Nanobody replacements against a DUF6950 domain-containing protein

A tryptophan on a strand, lying beside the face of a helix, marks the site addressed here on the target, a DUF6950 domain-containing protein from Pseudomonadota. The binder is a nanobody. All structures and outcomes below are computed, and none has been checked by experiment.

Target sequence: MRHPDWQIRIITTIQAATERPFCWGENDCCLFVADVCLAACDKDPAAQYRGRYTTEIGAKRVLAKTHGSIEAALDALFVRVPIAMAQRGDALVFDGPNGITAGVMWAGQVWAMTEQGARPIPDQVPLIAWRVE

Starting nanobody: DVQLVESGGGLVQAGGSLRLSCAASGFTFSSYTMYWGRQAPGKGREWVSGISGNGALTAYAKSVKGRFTISRDNAKNTLYLQMNNLKPEDTALYYCARLEKGPGFTTYWGQGTQVTVSS

Predicted starting complex, target first:
């Protein structure tokens, strides 16, 4: 169940992620989605690997030893929904230029981590969506 | 010292409009998500509308969407709430609020300004 003020919590979380550049283990694509989930409903899909890596190789190693993928981590906490029913604050994955990328739905746009921090990514078609609650 | 001072409340007839202001001081205003909350007599406090530090992201409670517009002027350290098509159920003490950064999401509230909507 989402907090009564989940929308306000999510916009402050997105803003914080836009203000820092990409950094493995601090401000990365998995942690961005996990921080939004935590803000909305106190469920952290990154609970078992937060703070345990500082590099791309470290992130892949920790993920492989816990859930195996970001999809599996989200499946452990949330129910999938049809793409057309994705709402503000729902988590999603899409096929980005560097492979499967996690993001968050907000106001009809996919928000995802870039090298400069979180940004809206236009014209992305999600592959899977989860109801974050 | 952080201060949030609301103004612009008053008595207005149903269907009318008011514009609330919140003067902020004692912190870097543009760095914080700000929001308006309200508390009707005999009820708990509820959020109304929020806006990100740079103004790019806004959110509205379902009961006010389409009628209320939140905005901010970072040069003047002022938060606004334009309230149109007011209804008696909008009668409440309206609070300006600063949402703290970080996982706790603690809130610093102002003292509030009263809005009373008569039929």
């Amino acid at each position: 169940m989402r907090h009564p003020d989940w929308q306000i919590r999510i916009i402050t979380t997105i803003q914080a992620a836009t203000e820092r550049p990409f950094c493995w283990g601090e401000n990365d694509c998995c942690l961005f989605v996990a921080d939004v989930c935590l803000a909305a409903c106190d469920k952290d899909p990154a609970a078992q690997y937060r703070g345990r890596y500082t590099t791309e190789i470290g992130a892949k190693r920790v993920l492989a030893k816990t859930h195996g993928s970001i999809e599996a981590a989200l499946d452990a906490l949330f129910v999938r929904v049809p793409i057309a029913m994705a709402q503000r604050g729902d988590a999603l994955v899409f096929d980005g230029p560097n492979g499967i990328t996690a993001g968050v739905m907000w106001a009809g746009q996919v928000w995802a981590m870039t090298e400069q921090g979180a940004r809206p990514i236009p014209d992305q078609v999600p592959l899977i969506a989860w109801r974050v609650e | 010292d952080v201060q949030l001072v609301e103004s612009g409340g008053g008595l207005v007839q149903a269907g009318g409009s008011l514009r609330l202001s919140c003067a902020a001081s004692g912190f870097t205003f543009s760095s914080y998500t700000m929001y308006w909350g309200r508390q009707a007599p005999g009820k708990g406090r509820e959020w109304v509308s929020g806006i990100s530090g740079n103004g790019a992201l806004t959110a509205y409670a379902k009961s006010v969407k389409g009628r209320f517009t939140i905005s901010r002027d970072n040069a003047k350290n002022t938060l606004y709430l334009q309230m149109n098509n007011l209804k008696p159920e909008d009668t409440a003490l309206y609070y300006c609020a600063r949402l703290e950064k970080g996982p706790g999401f603690t809130t610093y509230w102002g003292q509030g300004t009263q809005v009373t909507v008569s039929s």

Residues are numbered sequentially along each chain, without an antibody numbering scheme. The tryptophan is target W111, and the helix presents Q7, I8, R9, I11, T12, I14 and Q15. The starting nanobody meets this surface with all three CDR loops and with framework W47. Each trial is compared with the parent sequence, meaning the best design so far, which changes only when a variant improves on it.

Trial 1. Problem: Binder F105, in CDR3, rests against target R9 and A39. What does F105→K do? Solution: The variant scores far below the parent sequence, and no reliable binding arrangement is predicted. Lysine removes a flat, nonpolar ring and brings a positive charge near an arginine, both of which may be costly.

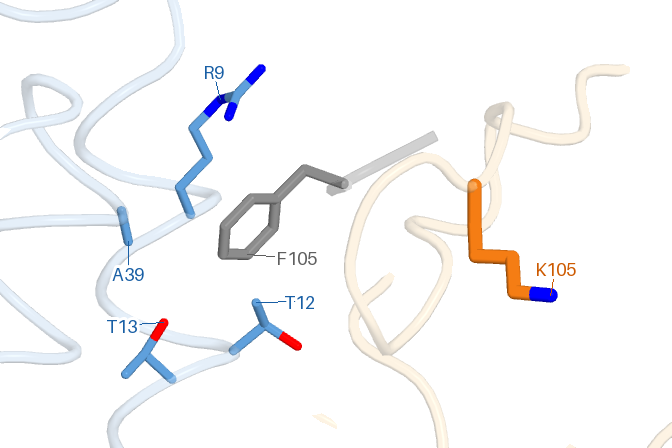
F105→K laid onto the parent's pose, with the old side chain in gray, the new one in orange and target R9, T12, T13 and A39 in blue. Here and below, any dashes link polar atoms that lie close in one sampled model; a bond that most other predictions lack is treated as absent in the text.

Trial 2. Problem: F105→Y adds a hydroxyl to the CDR3 ring that lies against target R9 and A39. How does it fare? Solution: It is expected to be a weaker binder than the parent sequence, and its placement is uncertain. Aromatic character alone appears insufficient. The hydroxyl may lack room, or may shed water without finding a hydrogen-bond partner.

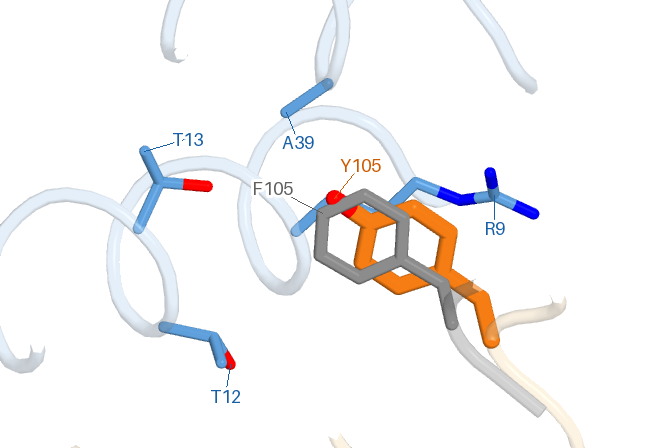
F105→Y beside target R9, T12, T13 and A39.

Trial 3. Problem: Binder Y35, in CDR1, contacts target I8. What follows when Y35→F removes its hydroxyl? Solution: The variant scores about level with the parent sequence, so Y35 stays. Phenylalanine still meets I8, which suggests that the ring supplies this nonpolar contact and the hydroxyl adds little.

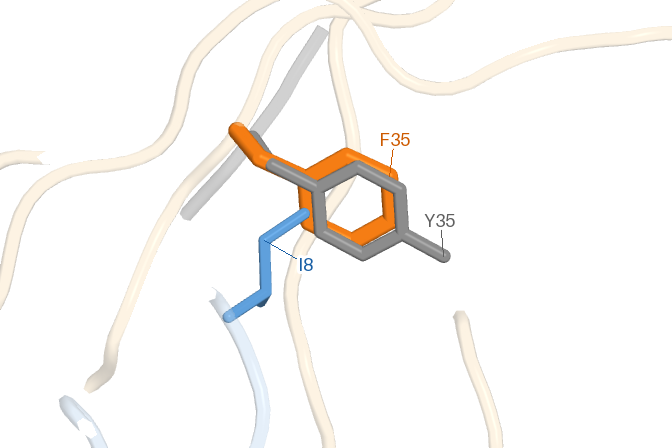
Y35→F next to target I8.

Trial 4. Problem: F105→E puts a negative charge where the CDR3 ring meets target R9 and A39. What is the effect? Solution: It underperforms the parent sequence in silico and cannot be docked with confidence. Glutamate could in principle pair with R9, which may be why it suffers less than lysine. Opposite charge nevertheless seems a poor substitute for the nonpolar ring.

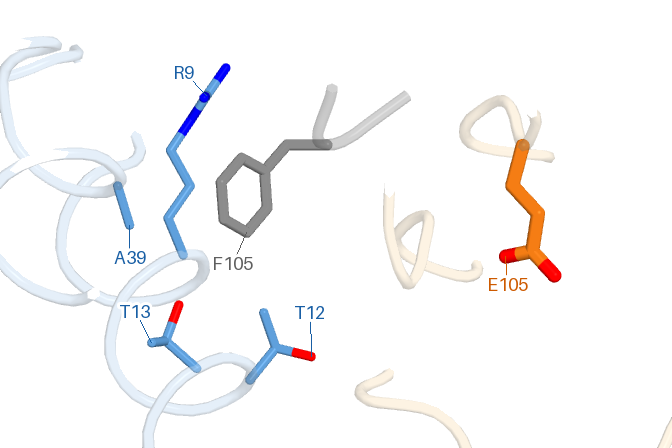
F105→E laid onto the parent's pose, with target R9, T12, T13 and A39.

Trial 5. Problem: Binder S30, in CDR1, only grazes target Q15. What comes of restricting its backbone with S30→P? Solution: The prediction is essentially unchanged, and serine is retained. Proline makes the same marginal contact, so this position probably lies too near the rim for the replacement to matter.

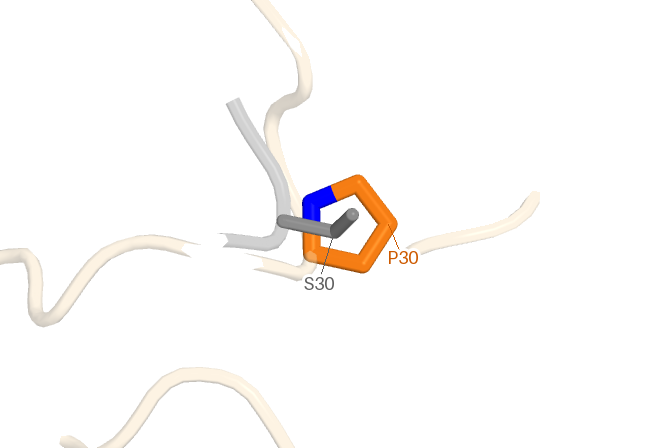
S30→P, with no target residue close enough to be drawn.

Trial 6. Problem: The methyl group of binder A59, in CDR2, sits against target Q7. How does A59→H compare? Solution: This variant is expected to be a much weaker binder than the parent sequence. No dependable complex emerges. A plausible reason is that the polar imidazole ring does not fit a space suited to a methyl group.

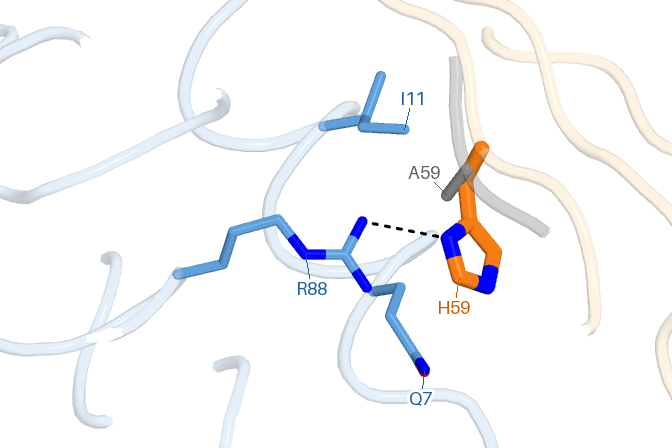
A59→H among target Q7, I11 and R88.

Trial 7. Problem: Binder G53, in CDR2, hydrogen-bonds to target Q15 through its backbone. What happens with G53→L? Solution: The design falls far below the parent sequence in silico, with no trustworthy placement on the target. A bulky side chain may crowd the close approach that the backbone bond needs, or distort the loop.

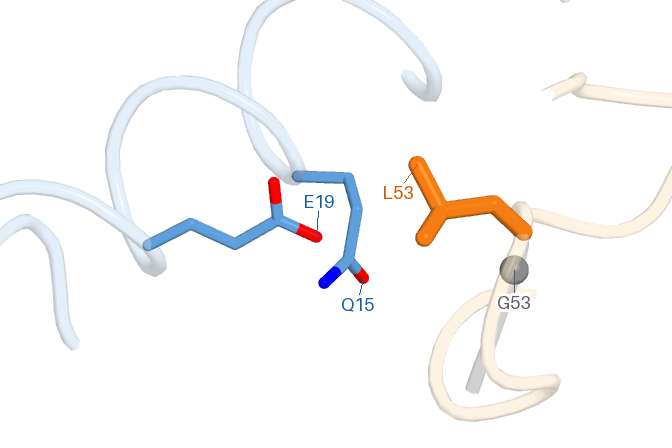
G53→L near target Q15 and E19.

Trial 8. Problem: Binder L57, in CDR2, nestles among target I11, I14 and W111. What does L57→Y bring? Solution: It scores far below the parent sequence, and the binding geometry is unresolved. Although aromatic rings can pair well with tryptophan, tyrosine is longer, flatter and more polar than leucine. It probably fits this hydrophobic patch poorly.

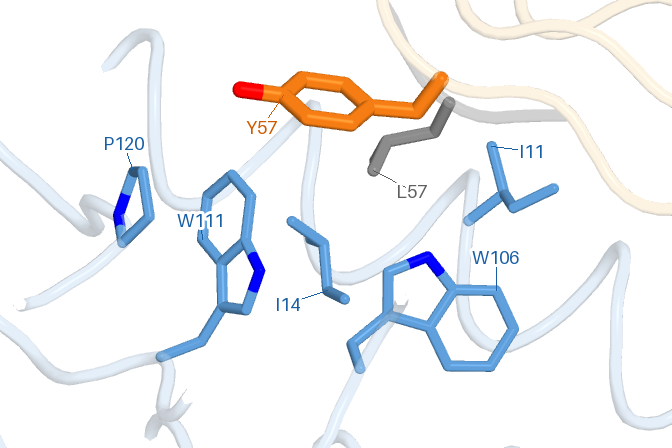
L57→Y with target I11, I14, W106, W111 and P120.

Trial 9. Problem: L57→M + F105→L alters the CDR2 contact with target I11, I14 and W111 and the CDR3 contact with target R9 and A39. Both positions stay hydrophobic, so how does the pair fare? Solution: A much weaker binder is expected, and the model finds no convincing complex. Shape may matter as well as hydrophobicity, but neither replacement is tested alone, so the loss cannot be assigned to either.

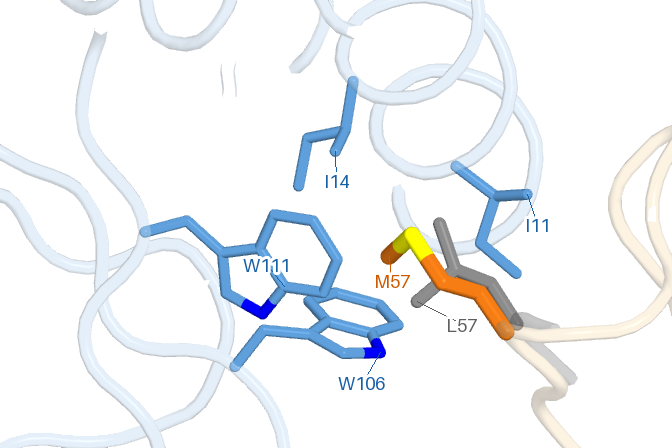
L57→M amid target I11, I14, W106 and W111.

Trial 10. Problem: L57→N swaps the CDR2 leucine touching target I11, I14 and W111 for a polar amide of similar size. What results? Solution: The variant scores about the same as the parent sequence and is not carried forward. The nanobody docks differently, with N57 lying against target L77 and hydrogen-bonding to its backbone. The tie therefore compares different interfaces and does not show that the original patch accepts asparagine.

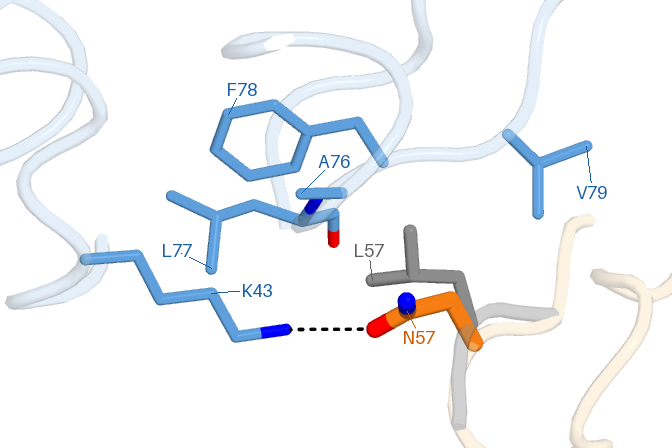
L57→N with the parent laid onto the variant's pose, showing target K43, A76, L77, F78 and V79.

Trial 11. Problem: A59→D introduces a carboxylate at the CDR2 position that touches target Q7. How does the design respond? Solution: It underperforms the parent sequence by a wide margin in silico, leaving its position on the target in doubt. Target R88 is nearby, but any attraction apparently fails to compensate. Together with histidine, this suggests that larger, polar groups are unwelcome here.

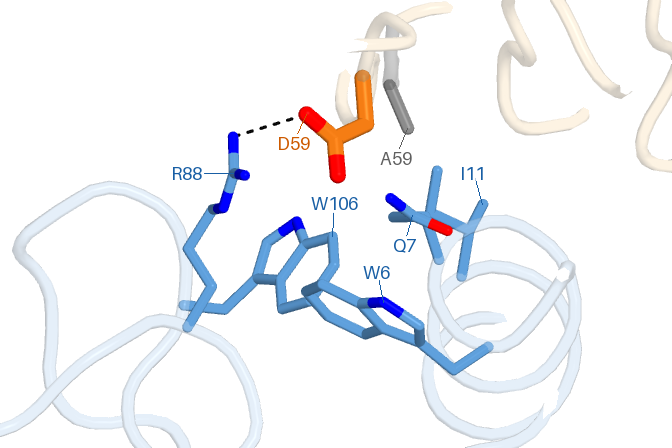
A59→D surrounded by target W6, Q7, I11, R88 and W106.

Trial 12. Problem: G53→T adds a small, polar, branched side chain where the CDR2 backbone bonds to target Q15. What is the outcome? Solution: The variant scores far below the parent sequence and yields no credible docking. Threonine is smaller than leucine, but it branches right beside the backbone and may likewise crowd the contact or strain the loop.

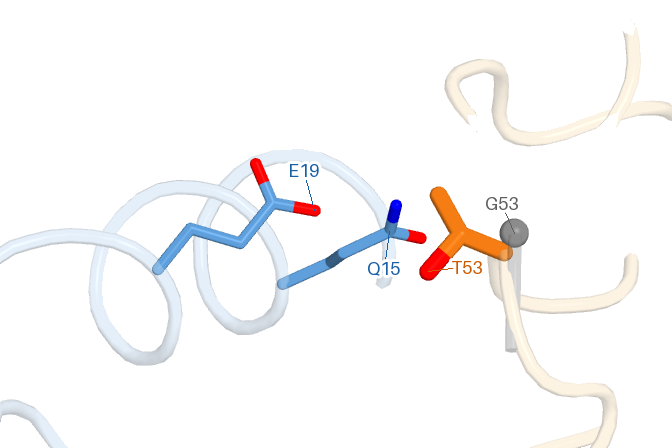
G53→T laid onto the parent's pose, near target Q15 and E19.

Trial 13. Problem: Binder T58, in CDR2, brushes target R88 and W106, while binder L99, in CDR3, presses on target I8 and T12. What does T58→Y + L99→V do? Solution: The pair is expected to give a much stronger binder, which becomes the parent sequence. Y58 only skims target I11, R88 and W106, and V99 keeps T12 but gives up I8. Elsewhere, binder K101 gains a salt bridge with target E19. The shorter valine might let CDR3 settle differently, but the local contacts do not explain so large a gain, and neither replacement can be credited alone.

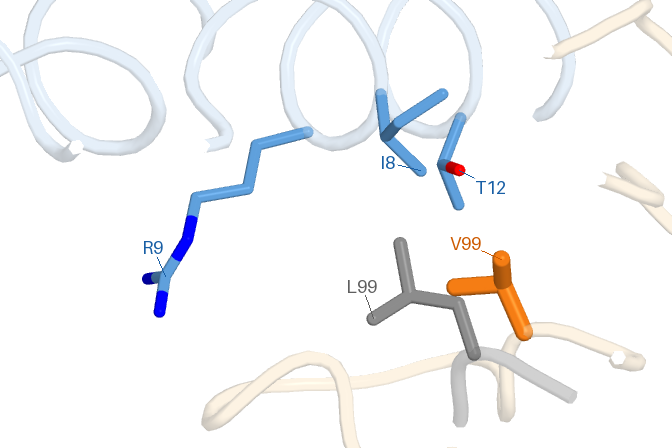
L99→V beside target I8, R9 and T12.

Trial 14. Problem: Binder A56, in CDR2, scarcely reaches target W111. How does A56→L compare with the parent sequence? Solution: It outperforms the parent in silico and is carried forward. L56 now rests against W111, and the added nonpolar contact with the indole ring is the likely benefit. Hydrogen bonds to target Q15 also shift: one forms from the backbone of binder N54, while those from binder T33 and the S31 backbone disappear.

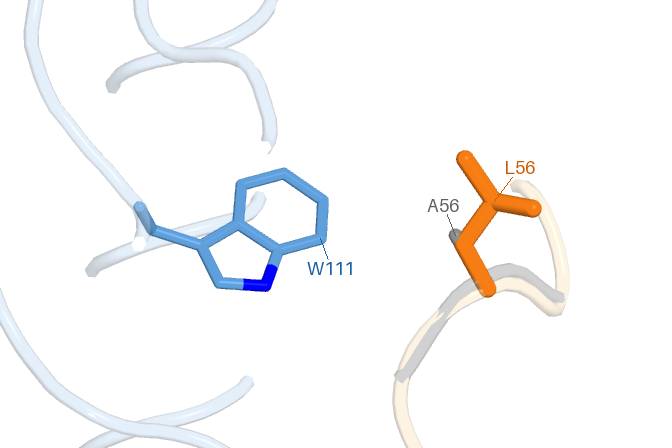
A56→L next to target W111.

Trial 15. Problem: G53→A adds just a methyl group to the CDR2 residue whose backbone bonds to target Q15. What changes? Solution: The variant scores on a par with the parent sequence, so glycine remains. A53 keeps the backbone bond and also leans on Q15, which gains a hydrogen bond from binder S52 and side contact with binder N54. However, binder V99 loses target T12, binder K101 loses its salt bridge to target E19, and binder K65 approaches the like-charged target R88. These effects may cancel. There seems to be room for a methyl group, though not for the larger side chains tried earlier.

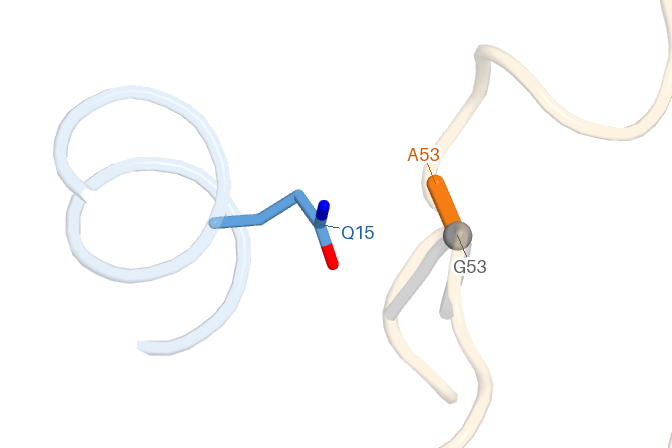
G53→A alongside target Q15.

Trial 16. Problem: Binder L57 now contacts target I11, I14, W106 and W111, and binder F105 contacts target R9, T12 and A39. What follows from L57→F + F105→Q? Solution: The design scores far below the parent sequence, and no arrangement is predicted reliably. A rigid ring may fit the CDR2 patch badly, and a polar amide may poorly replace the CDR3 ring. Both ideas agree with earlier trials, but their shares cannot be separated.

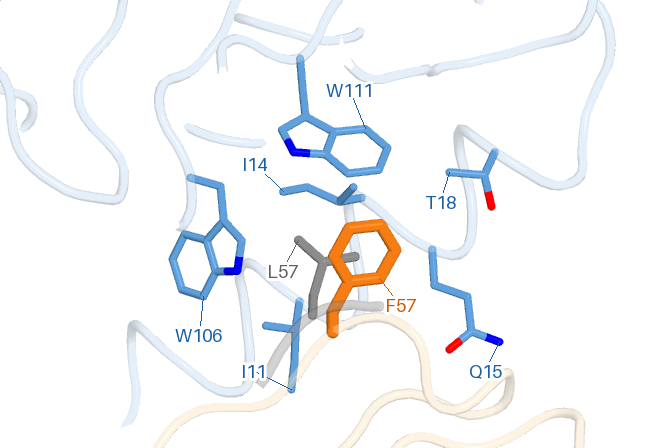
L57→F among target I11, I14, Q15, T18, W106 and W111.

Trial 17. Problem: Binder T33, in CDR1, lies against target I11 and T12 and hydrogen-bonds to T12. What happens when T33→V exchanges its hydroxyl for a methyl group? Solution: The variant scores above the parent sequence and takes its place. V33 cannot make that hydrogen bond, but it touches target I11, T12 and Q15. The backbone of binder S31 regains its bond to Q15 as that of binder N54 lets go. Valine has nearly the shape of threonine, so nonpolar contact is probably worth more here than the hydroxyl.

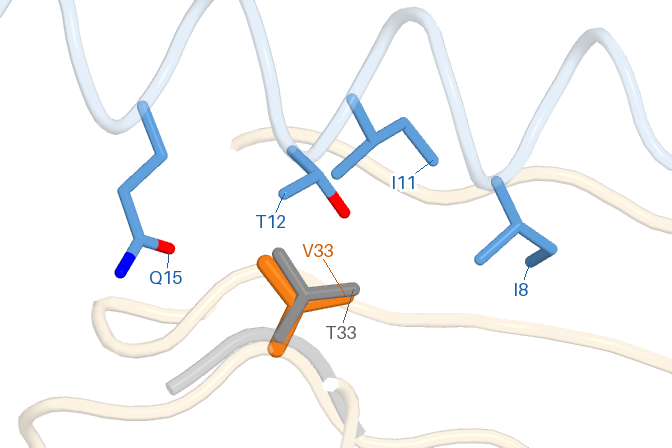
T33→V with target I8, I11, T12 and Q15.

The best design overall carries T33→V + A56→L + T58→Y + L99→V and is expected to be a much stronger binder than the starting nanobody. Its interface is predicted with confidence.

Final sequence: DVQLVESGGGLVQAGGSLRLSCAASGFTFSSYVMYWGRQAPGKGREWVSGISGNGLLYAYAKSVKGRFTISRDNAKNTLYLQMNNLKPEDTALYYCARVEKGPGFTTYWGQGTQVTVSS

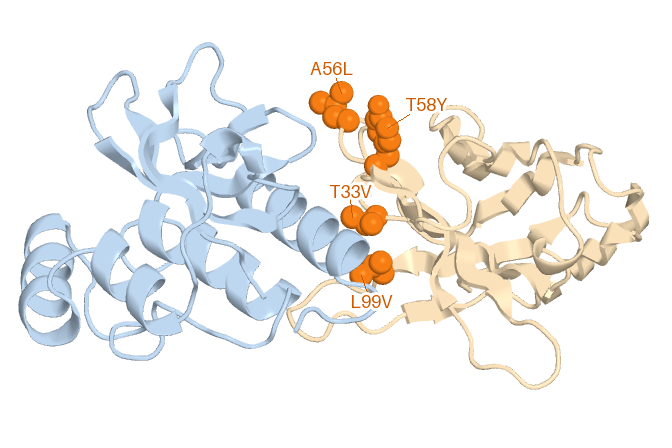
The whole final complex, with the target in pale blue, the binder in pale orange and side chains that differ from the start as orange spheres.

The predictions favor a binder that covers the target helix with closely fitted nonpolar side chains. Binder position 57 suits leucine, against target I11, I14, W106 and W111, and position 105 suits phenylalanine, against target R9, T12 and A39. Binder V33 covers target I11, T12 and Q15, while either tyrosine or phenylalanine at position 35 meets target I8. Framework W47, never varied, contacts target D5, Q7 and I8 and hydrogen-bonds to the backbone of target P4.

Small residues are favored where the chains approach closely: alanine at binder position 59, against target Q7 and W106, and glycine or alanine at 53, whose backbone joins that of binder S31 in bonding to target Q15. Leucine is favored over alanine at binder position 56, and binder Y58 and V99 are supported as a pair. The W111 contact and E19 salt bridge that accompany those gains are not among the main final contacts, so neither should be treated as essential.

The predictions argue against charged or polar replacements at binder position 105, tyrosine at 57, changing 57 and 105 together, branched side chains at 53, and larger polar groups at 59.